# Designing a minibinder against an ASCH domain protein

The target is an ASCH domain-containing protein from an unclassified Desulfovibrio; its sequence here may cover only one domain.

Target sequence: MILPTISIMQPWPYAIFHLGKDFENRSWRLPPQYDGVPVLIHTGKKVDKPGLMYLNLEAGFTIPSDLPLGGIVGFAVFTIQCGRRRTSDWAAHGLHNWPIVASGELPFHPCKGSLGFFKVSYPHPLPEEVYVNRY

The binder is a helical miniprotein of 87 residues.

Starting sequence: MKISELSEIKSYEELASAVEGYSFEELLEAFDYVFEKVKKDLDPNDIVALYHIRAELKKSGKLPNEELNIKKEEIDSFYVEWYKKQQ

Structure prediction before any mutation:
Amino acid sequence: MILPTISIMQPWPYAIFHLGKDFENRSWRLPPQYDGVPVLIHTGKKVDKPGLMYLNLEAGFTIPSDLPLGGIVGFAVFTIQCGRRRTSDWAAHGLHNWPIVASGELPFHPCKGSLGFFKVSYPHPLPEEVYVNRY
Amino acid sequence: MKISELSEIKSYEELASAVEGYSFEELLEAFDYVFEKVKKDLDPNDIVALYHIRAELKKSGKLPNEELNIKKEEIDSFYVEWYKKQQ
């Protein structure tokens, strides 16, 4: 199935799937065509080293050393509008904060990334959540 | 370990060990040294070093929370600037 995809550096996909990270932070706004649409999460080979250390030192998380890199690791659904106030610790100051209303890990699929949103042909079965959450 | 050598350390564990060995005064000096370097080069390894030094300053109990919060805001500002360049 061909899906829209965005690249996110580790450890932030891990935080989305396992640490309750409920906002994605970008220097640009969520394009309206992706509002409420299931998006694949790609992770490149570069790690966000300051972010990894911040999670370890400030939040007290132990982040696995063998996180997947260079492919599809899951999905998320982002929204432009959220009924919540932006008081989450995951909503970074000085960036555009994209609420995450659904997410999940998927079987790893190695592929190249691109800047912004791009299309990936994902070769594995998709969970019902991906199909049901297309409001 | 000499303060000027901190920026050459690539291992998180080695960096943590080096900084843990510093006195309170050495931690303050190291913070200022690395801070000025990050202002020039925005190196993510130096941003990591600043977080480690601040963590040790916090553990010392010798800085007011307000000063620790100011340092955190300063480091976070460098991190956000670097992060924007990755997108």

The site on the target includes a helical stretch from K49 to E58 and loop residues such as M9, K46, D48 and L95. The binder faces it mainly with helices 4 and 5. No binder described here has been made or assayed, so all structures and outcomes are computed predictions.

Each design alters the best design so far, and replacements always refer to the binder.

## 1. V80T and Y83V

In helix 5, V80 only grazes target H93 and L95, while Y83 rests against target M9 and L95 and hydrogen-bonds to the backbone of target N25. The binder carrying V80T and Y83V is predicted to underperform the starting design.

T80 remains peripheral, and V83 only brushes target D48 and L95. Reduced nonpolar contact may be the cost, but either replacement could be responsible. Neither is kept.

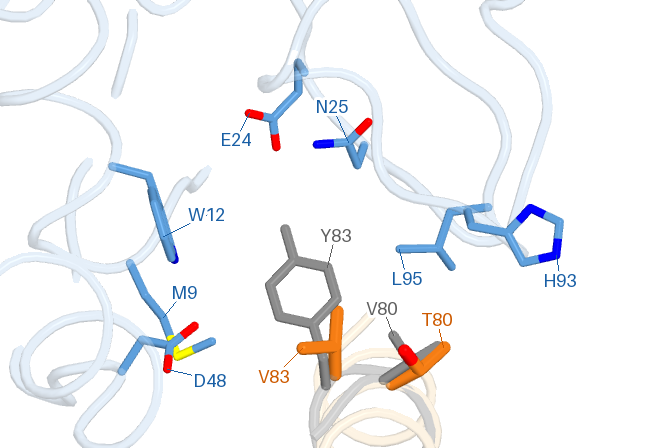
Y83V and V80T near target M9, N25, D48, H93 and L95, with old side chains gray, new ones orange and target residues blue. Throughout, dashed lines are the polar contacts of just the one model drawn; a bond that most other predictions lack is treated as absent in the text.

## 2. D76V and Q86K

D76, in helix 5, has no lasting contact with the target. Q86, further along, touches target M9 and hydrogen-bonds to target K46. In the modelled complex, the D76V/Q86K variant binds far less favorably.

V76 makes no steady contact either, but K86 puts a positive charge beside target K46, and binder W82 loses target M9. Repulsion between the lysines is a plausible cause, though D76V may contribute. Both are dropped.

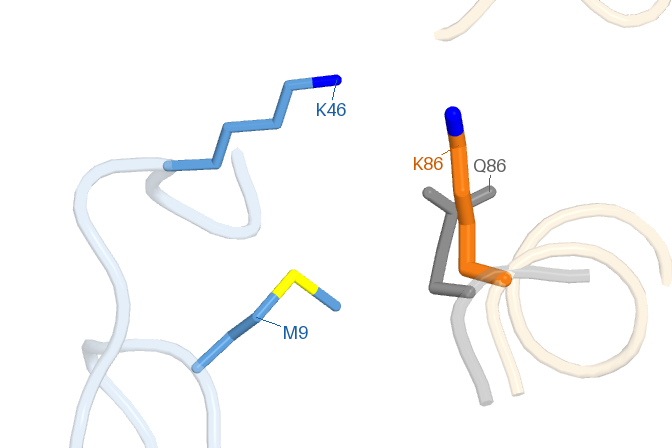
Q86K beside target M9 and K46.

## 3. K84P and Q86F

K84, in helix 5, lies against target L95 and hydrogen-bonds to the backbone of target G94; Q86 meets target M9 and K46. For K84P with Q86F, predicted binding is sharply down.

The variant cannot be placed reliably on the target, so its contacts are unknown. Proline tends to disrupt helices, and phenylalanine cannot supply glutamine's hydrogen bond. The starting design stays.

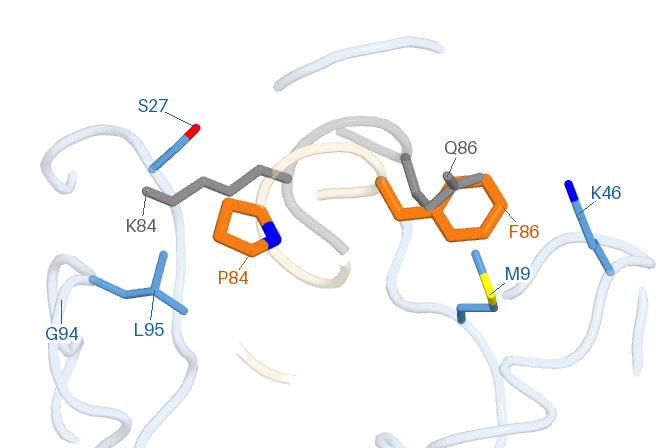
Q86F and K84P with target M9, S27, K46, G94 and L95.

## 4. Y51S and Y79F

Y51, in helix 4, leans on target Y54. Y79, in helix 5, covers target D48, P50 and G51 and hydrogen-bonds to that aspartate. The Y51S/Y79F variant shows much poorer predicted binding.

No dependable binding arrangement emerges. One replacement removes an aromatic ring and the other a hydroxyl suited to an acidic partner, and either loss could matter. Both are discarded.

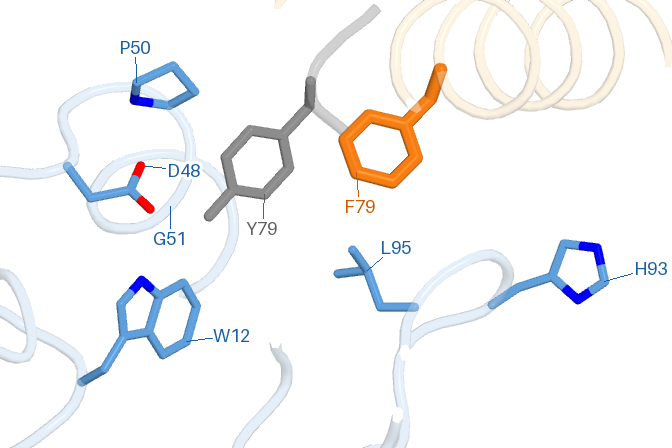
Y79F, laid onto the earlier design's pose, near target W12, D48, P50 and G51.

## 5. K84N

This design changes only K84, the helix 5 neighbor of target G94 and L95. With K84N, the binder is expected to underperform the best design so far.

N84 merely skims target S27 and L95, and binder Y83 loses its hold on target N25 and L95. Lysine's long hydrocarbon stem probably suits the leucine better than a short polar amide does. K84 is retained.

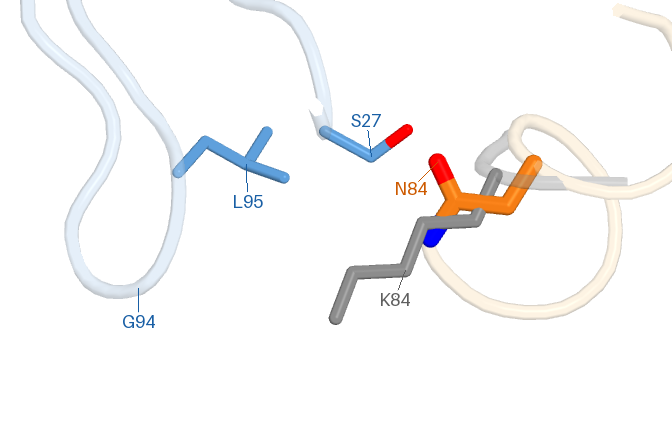
K84N near target S27, G94 and L95.

## 6. I47E

I47, in helix 4, sits against target P50. In simulations, the I47E variant binds far less favorably than the best design so far.

Its position on the target becomes uncertain. A proline ring offers a nonpolar surface and nothing to compensate a charge, which likely makes glutamate a poor fit in this spot. I47 stays.

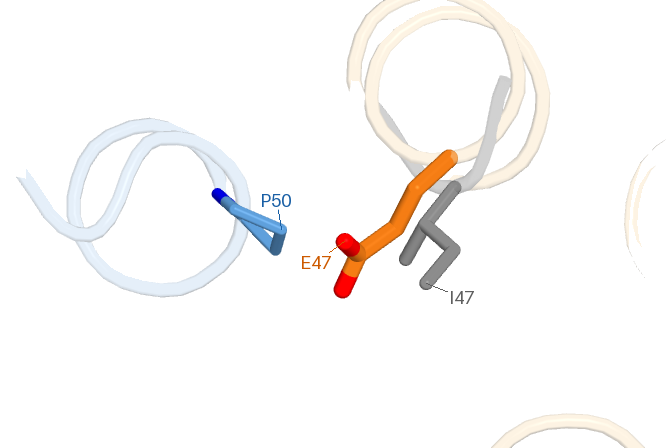
I47E, laid onto the earlier design's pose, beside target P50.

## 7. K84P

Proline now replaces K84 alone, where the lysine meets target G94 and L95. The prediction for K84P is a steep fall in binding.

P84 touches target S27 instead. Binder Y83 trades target N25 and L95 for W12 and D48, and binder W82 loses target M9. Proline lacks the backbone NH that a helix uses and probably distorts the end of helix 5. It suffices for a large loss without Q86F, and is rejected.

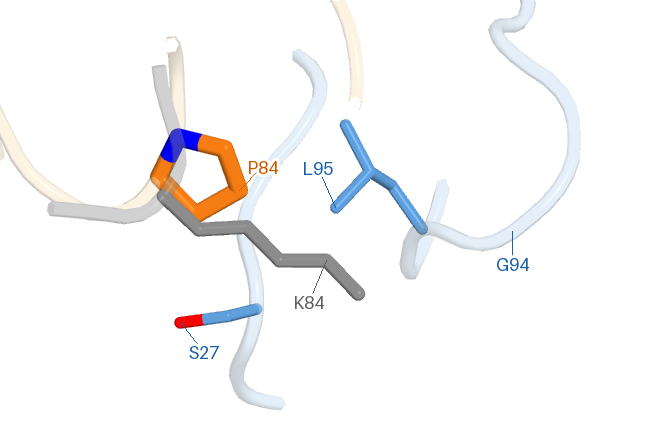
K84P with target S27, G94 and L95.

## 8. P44E and H52F

In helix 4, P44 touches target P50, and H52 contacts target M53 and L57. The P44E/H52F variant shows better predicted binding.

E44 keeps the contact with target P50 and forms a salt bridge with target K46, which gives up its hydrogen bond to binder Q86. F52 rests on target L57. An acid beside a lysine and a nonpolar ring beside a leucine are both reasonable matches, and their contributions cannot be separated here. Both are carried forward in the new best design so far.

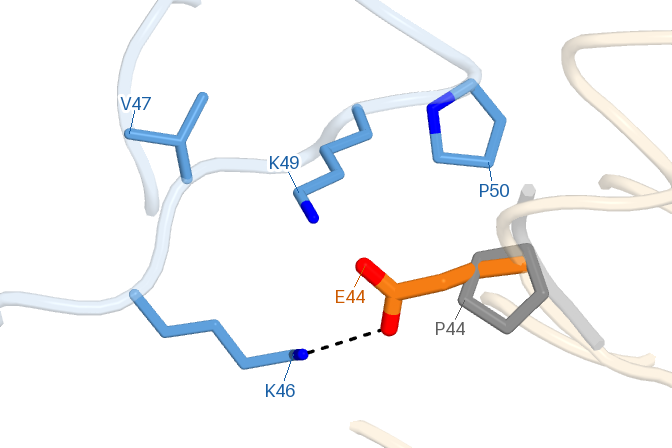
P44E near target K46, K49 and P50.

## 9. I47V and Y51N

I47 contacts target P50, while Y51 now lies loosely over target P50, Y54, L57 and E58. The binder with I47V and Y51N is predicted to fall short of the best design so far.

V47 still reaches target P50 and N51 meets target M53, but binder A55 loses target L57. The smaller side chains may together cover the target helix less well. Neither is adopted.

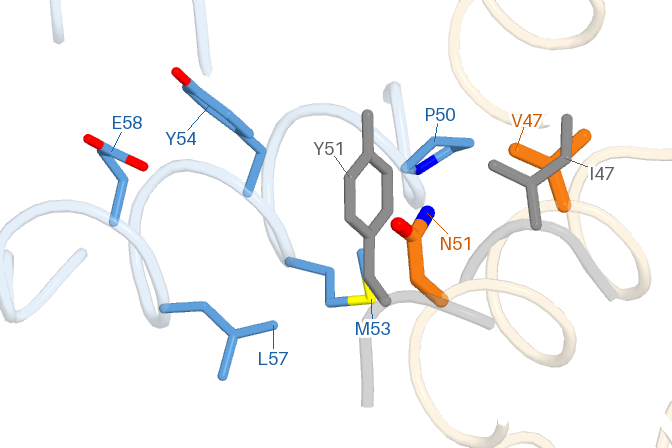
Y51N and I47V facing target P50, M53, Y54, L57 and E58.

## 10. K72E

K72, in helix 5, makes only glancing contact with target Y54 and E58. In the model, the K72E variant binds about as favorably as the best design so far.

E72 lies against target E58, bringing negative charges together. The lack of a clear penalty suggests that water screens them, or that added contact offsets the repulsion. K72 remains.

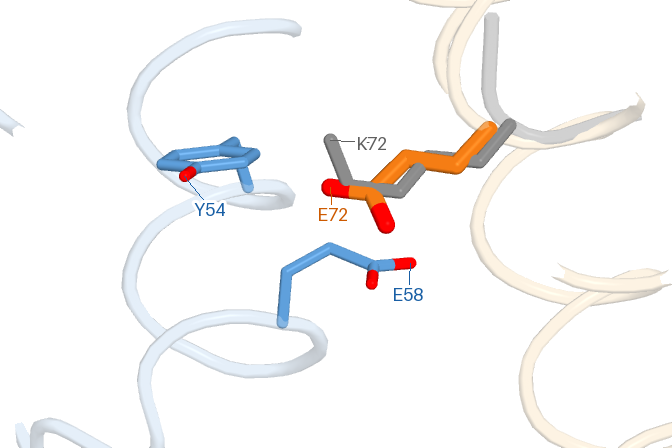
K72E beside target Y54 and E58.

## 11. Y12N

Y12, in helix 2, rests on target M53. For Y12N, predicted binding is essentially flat.

N12 only brushes target K49 and L52, while the backbone of binder K10 gains a hydrogen bond to target K49. The ring appears dispensable, or the new bond makes up for it. The replacement is not kept.

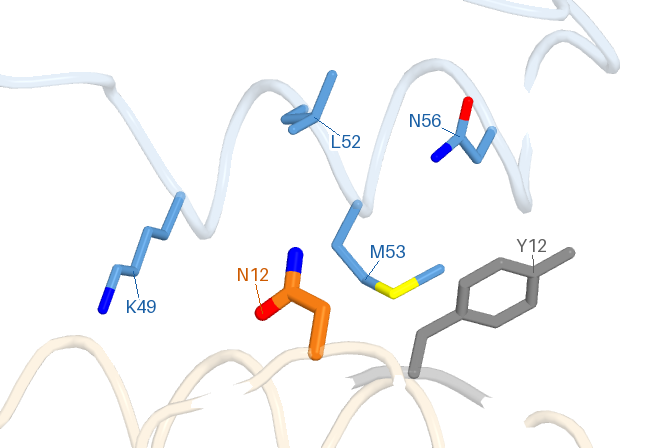
Y12N near target K49, L52 and M53.

## 12. F78G

F78 belongs to helix 5 and has no sustained contact with the target. The F78G variant shows improved binding in the prediction.

G78 makes no contact either, yet binder Y51 settles onto target P50 and binder Y79 reaches target W12. Removing a bulky ring may let the helices adjust. This explanation is tentative, since glycine usually destabilizes helices. F78G joins P44E and H52F in the best design so far.

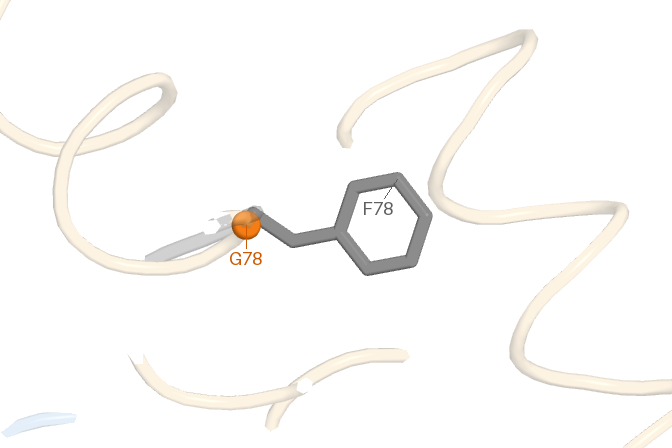
F78G, with no target residue close enough to be drawn.

## 13. Y51H

Y51 now spans target P50, M53, Y54 and E58. The binder carrying Y51H is predicted to roughly match the best design so far.

H51 keeps target M53 and Y54. Elsewhere, binder K84 gains target S27 and binder Y79 loses target W12. A smaller aromatic ring seems adequate for this surface, but with no clear gain Y51 stays.

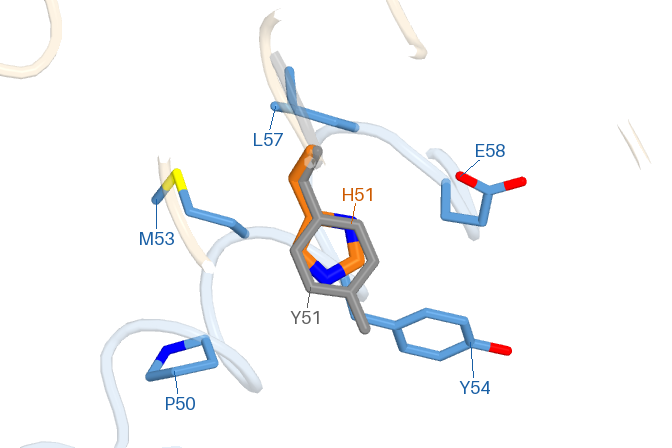
Y51H against target P50, M53, Y54 and E58.

## 14. E44R and Y79F

E44 now touches target P50 and forms salt bridges with target K46 and K49. Y79 contacts target W12, D48, P50 and G51, donating a hydrogen bond to the aspartate. In simulations, the E44R/Y79F variant binds much less favorably.

No trustworthy complex is obtained. Arginine would face positive lysines, and phenylalanine cannot hydrogen-bond to target D48. Y79F also accompanies the large loss in design 4, but is never tried alone. Both replacements are dropped.

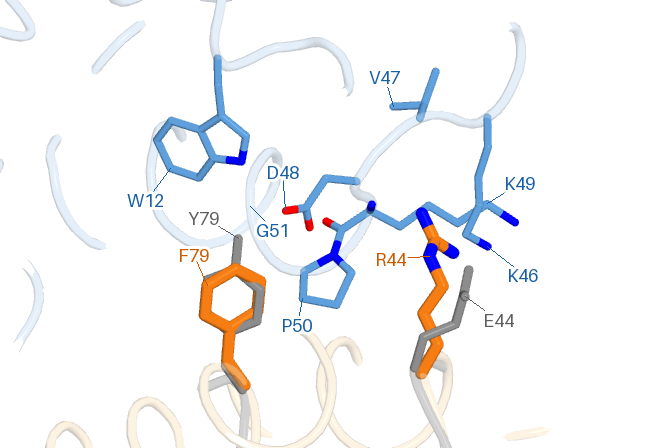
Y79F and E44R, laid onto the earlier design's pose, near target W12, K46, D48, K49 and P50.

## 15. D76E and Y83L

D76 now sits near the similarly charged target E58. Y83 contacts target M9 and L95 and hydrogen-bonds to the backbone of target N25. With D76E and Y83L, computed binding holds about level.

E76 grazes target Y54, and L83 lightly touches target M9, D48 and L95. Binder K84 gains target S27, and binder Q87 takes over hydrogen bonding to the target N25 backbone. These gains may offset the missing tyrosine, a compensation not seen in design 1. Neither replacement is kept.

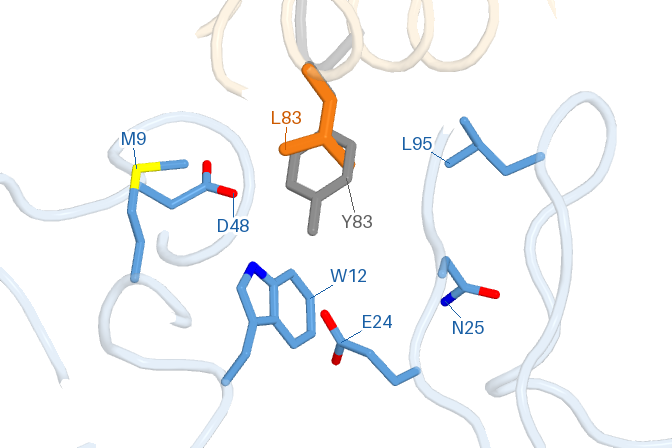
Y83L near target M9, N25, D48 and L95.

## 16. Y12E and F52I

Y12 contacts target M53, and F52 contacts target M53 and L57. The Y12E/F52I variant shows virtually unchanged predicted binding.

Both new side chains still touch target M53, although I52 no longer rests on target L57. Binder K84 regains its hydrogen bond to the target G94 backbone. Neither position seems to require an aromatic ring, but the best design so far stands.

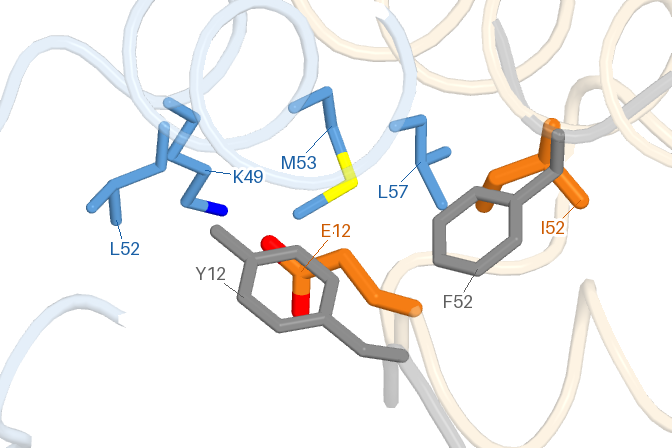
Y12E and F52I near target K49, L52, M53 and L57.

## 17. I47V and K84M

I47 lies against target P50, and K84 against target L95. The binder carrying I47V and K84M is expected to underperform the best design so far.

Both contacts survive, and M84 adds target S27, so the contacts do not explain the decline. I47V also appears in the weaker design 9, which casts suspicion on it without isolating it. Both are discarded.

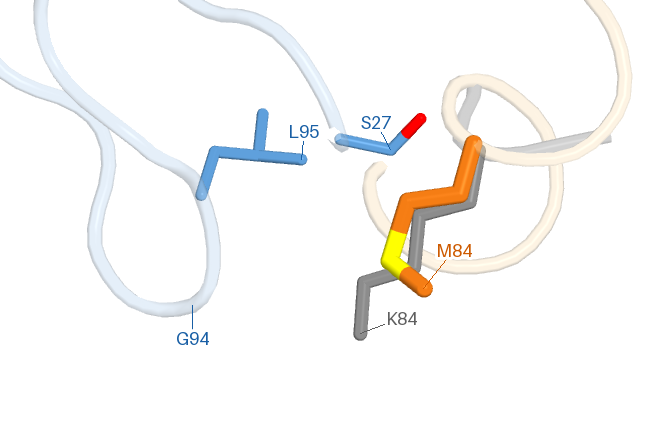
K84M near target S27, G94 and L95.

## 18. E36K and R54H

E36, in helix 3, has no regular contact with the target, while R54, in helix 4, forms a salt bridge with target E58. In the modelled complex, the E36K/R54H variant binds about as favorably as the best design so far.

K36 likewise makes no lasting contact, and H54 hydrogen-bonds to target E58. A polar partner may be enough for this glutamate. Neither replacement is adopted.

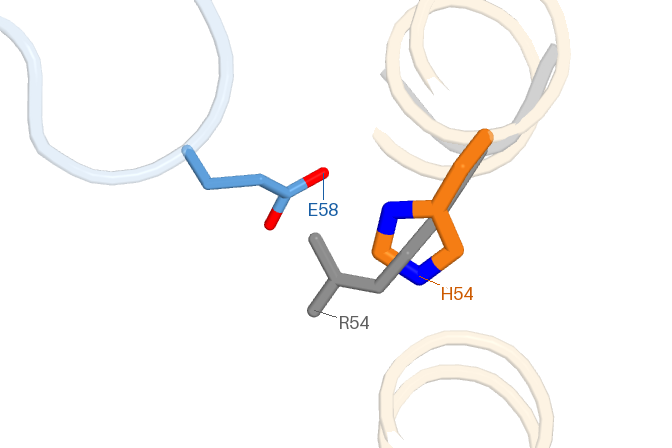
R54H beside target E58.

## The final design

The best overall is design 12, which carries P44E, H52F and F78G. It is predicted to bind far better than the starting design, and its interface is modelled with confidence.

Final sequence: MKISELSEIKSYEELASAVEGYSFEELLEAFDYVFEKVKKDLDENDIVALYFIRAELKKSGKLPNEELNIKKEEIDSGYVEWYKKQQ

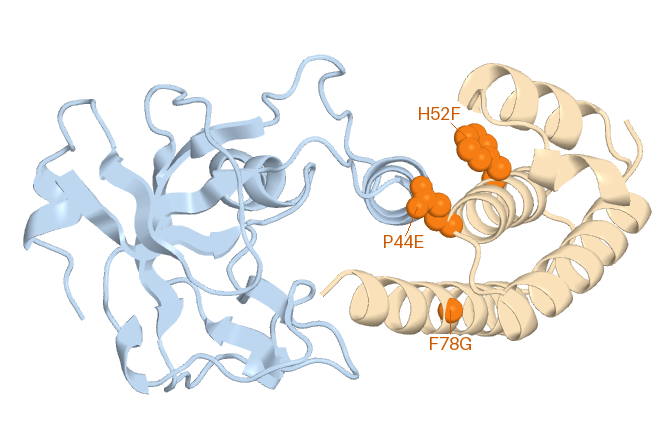
The final complex, with the target pale blue, the binder pale orange and side chains that differ from the start as orange spheres.

## What this target wants from a binder

The predictions favor nonpolar cover around target P50 and M53, supplied by binder I47, V48, Y51, F52, Y79 and W82. Isoleucine is the best supported choice at 47, while histidine can serve at 51 and isoleucine at 52. They also favor an acid at binder position 44, facing target K46 and K49, and a tyrosine at 79 to bond with target D48, though both conclusions rest on paired replacements.

Near target M9 and L95, the models prefer an undistorted helix 5 with a sizeable hydrophobic residue at binder position 83 and lysine at 84. Glycine at 78 helps, apparently indirectly. Binder positions 12, 54, 72 and 76 tolerate some change.

The predictions argue most clearly against glutamate at binder position 47 and proline or asparagine at 84. With less certainty, they also discourage positive charge at 44 or 86, valine at 47, small polar residues at 51 and removal of the Y79 hydroxyl.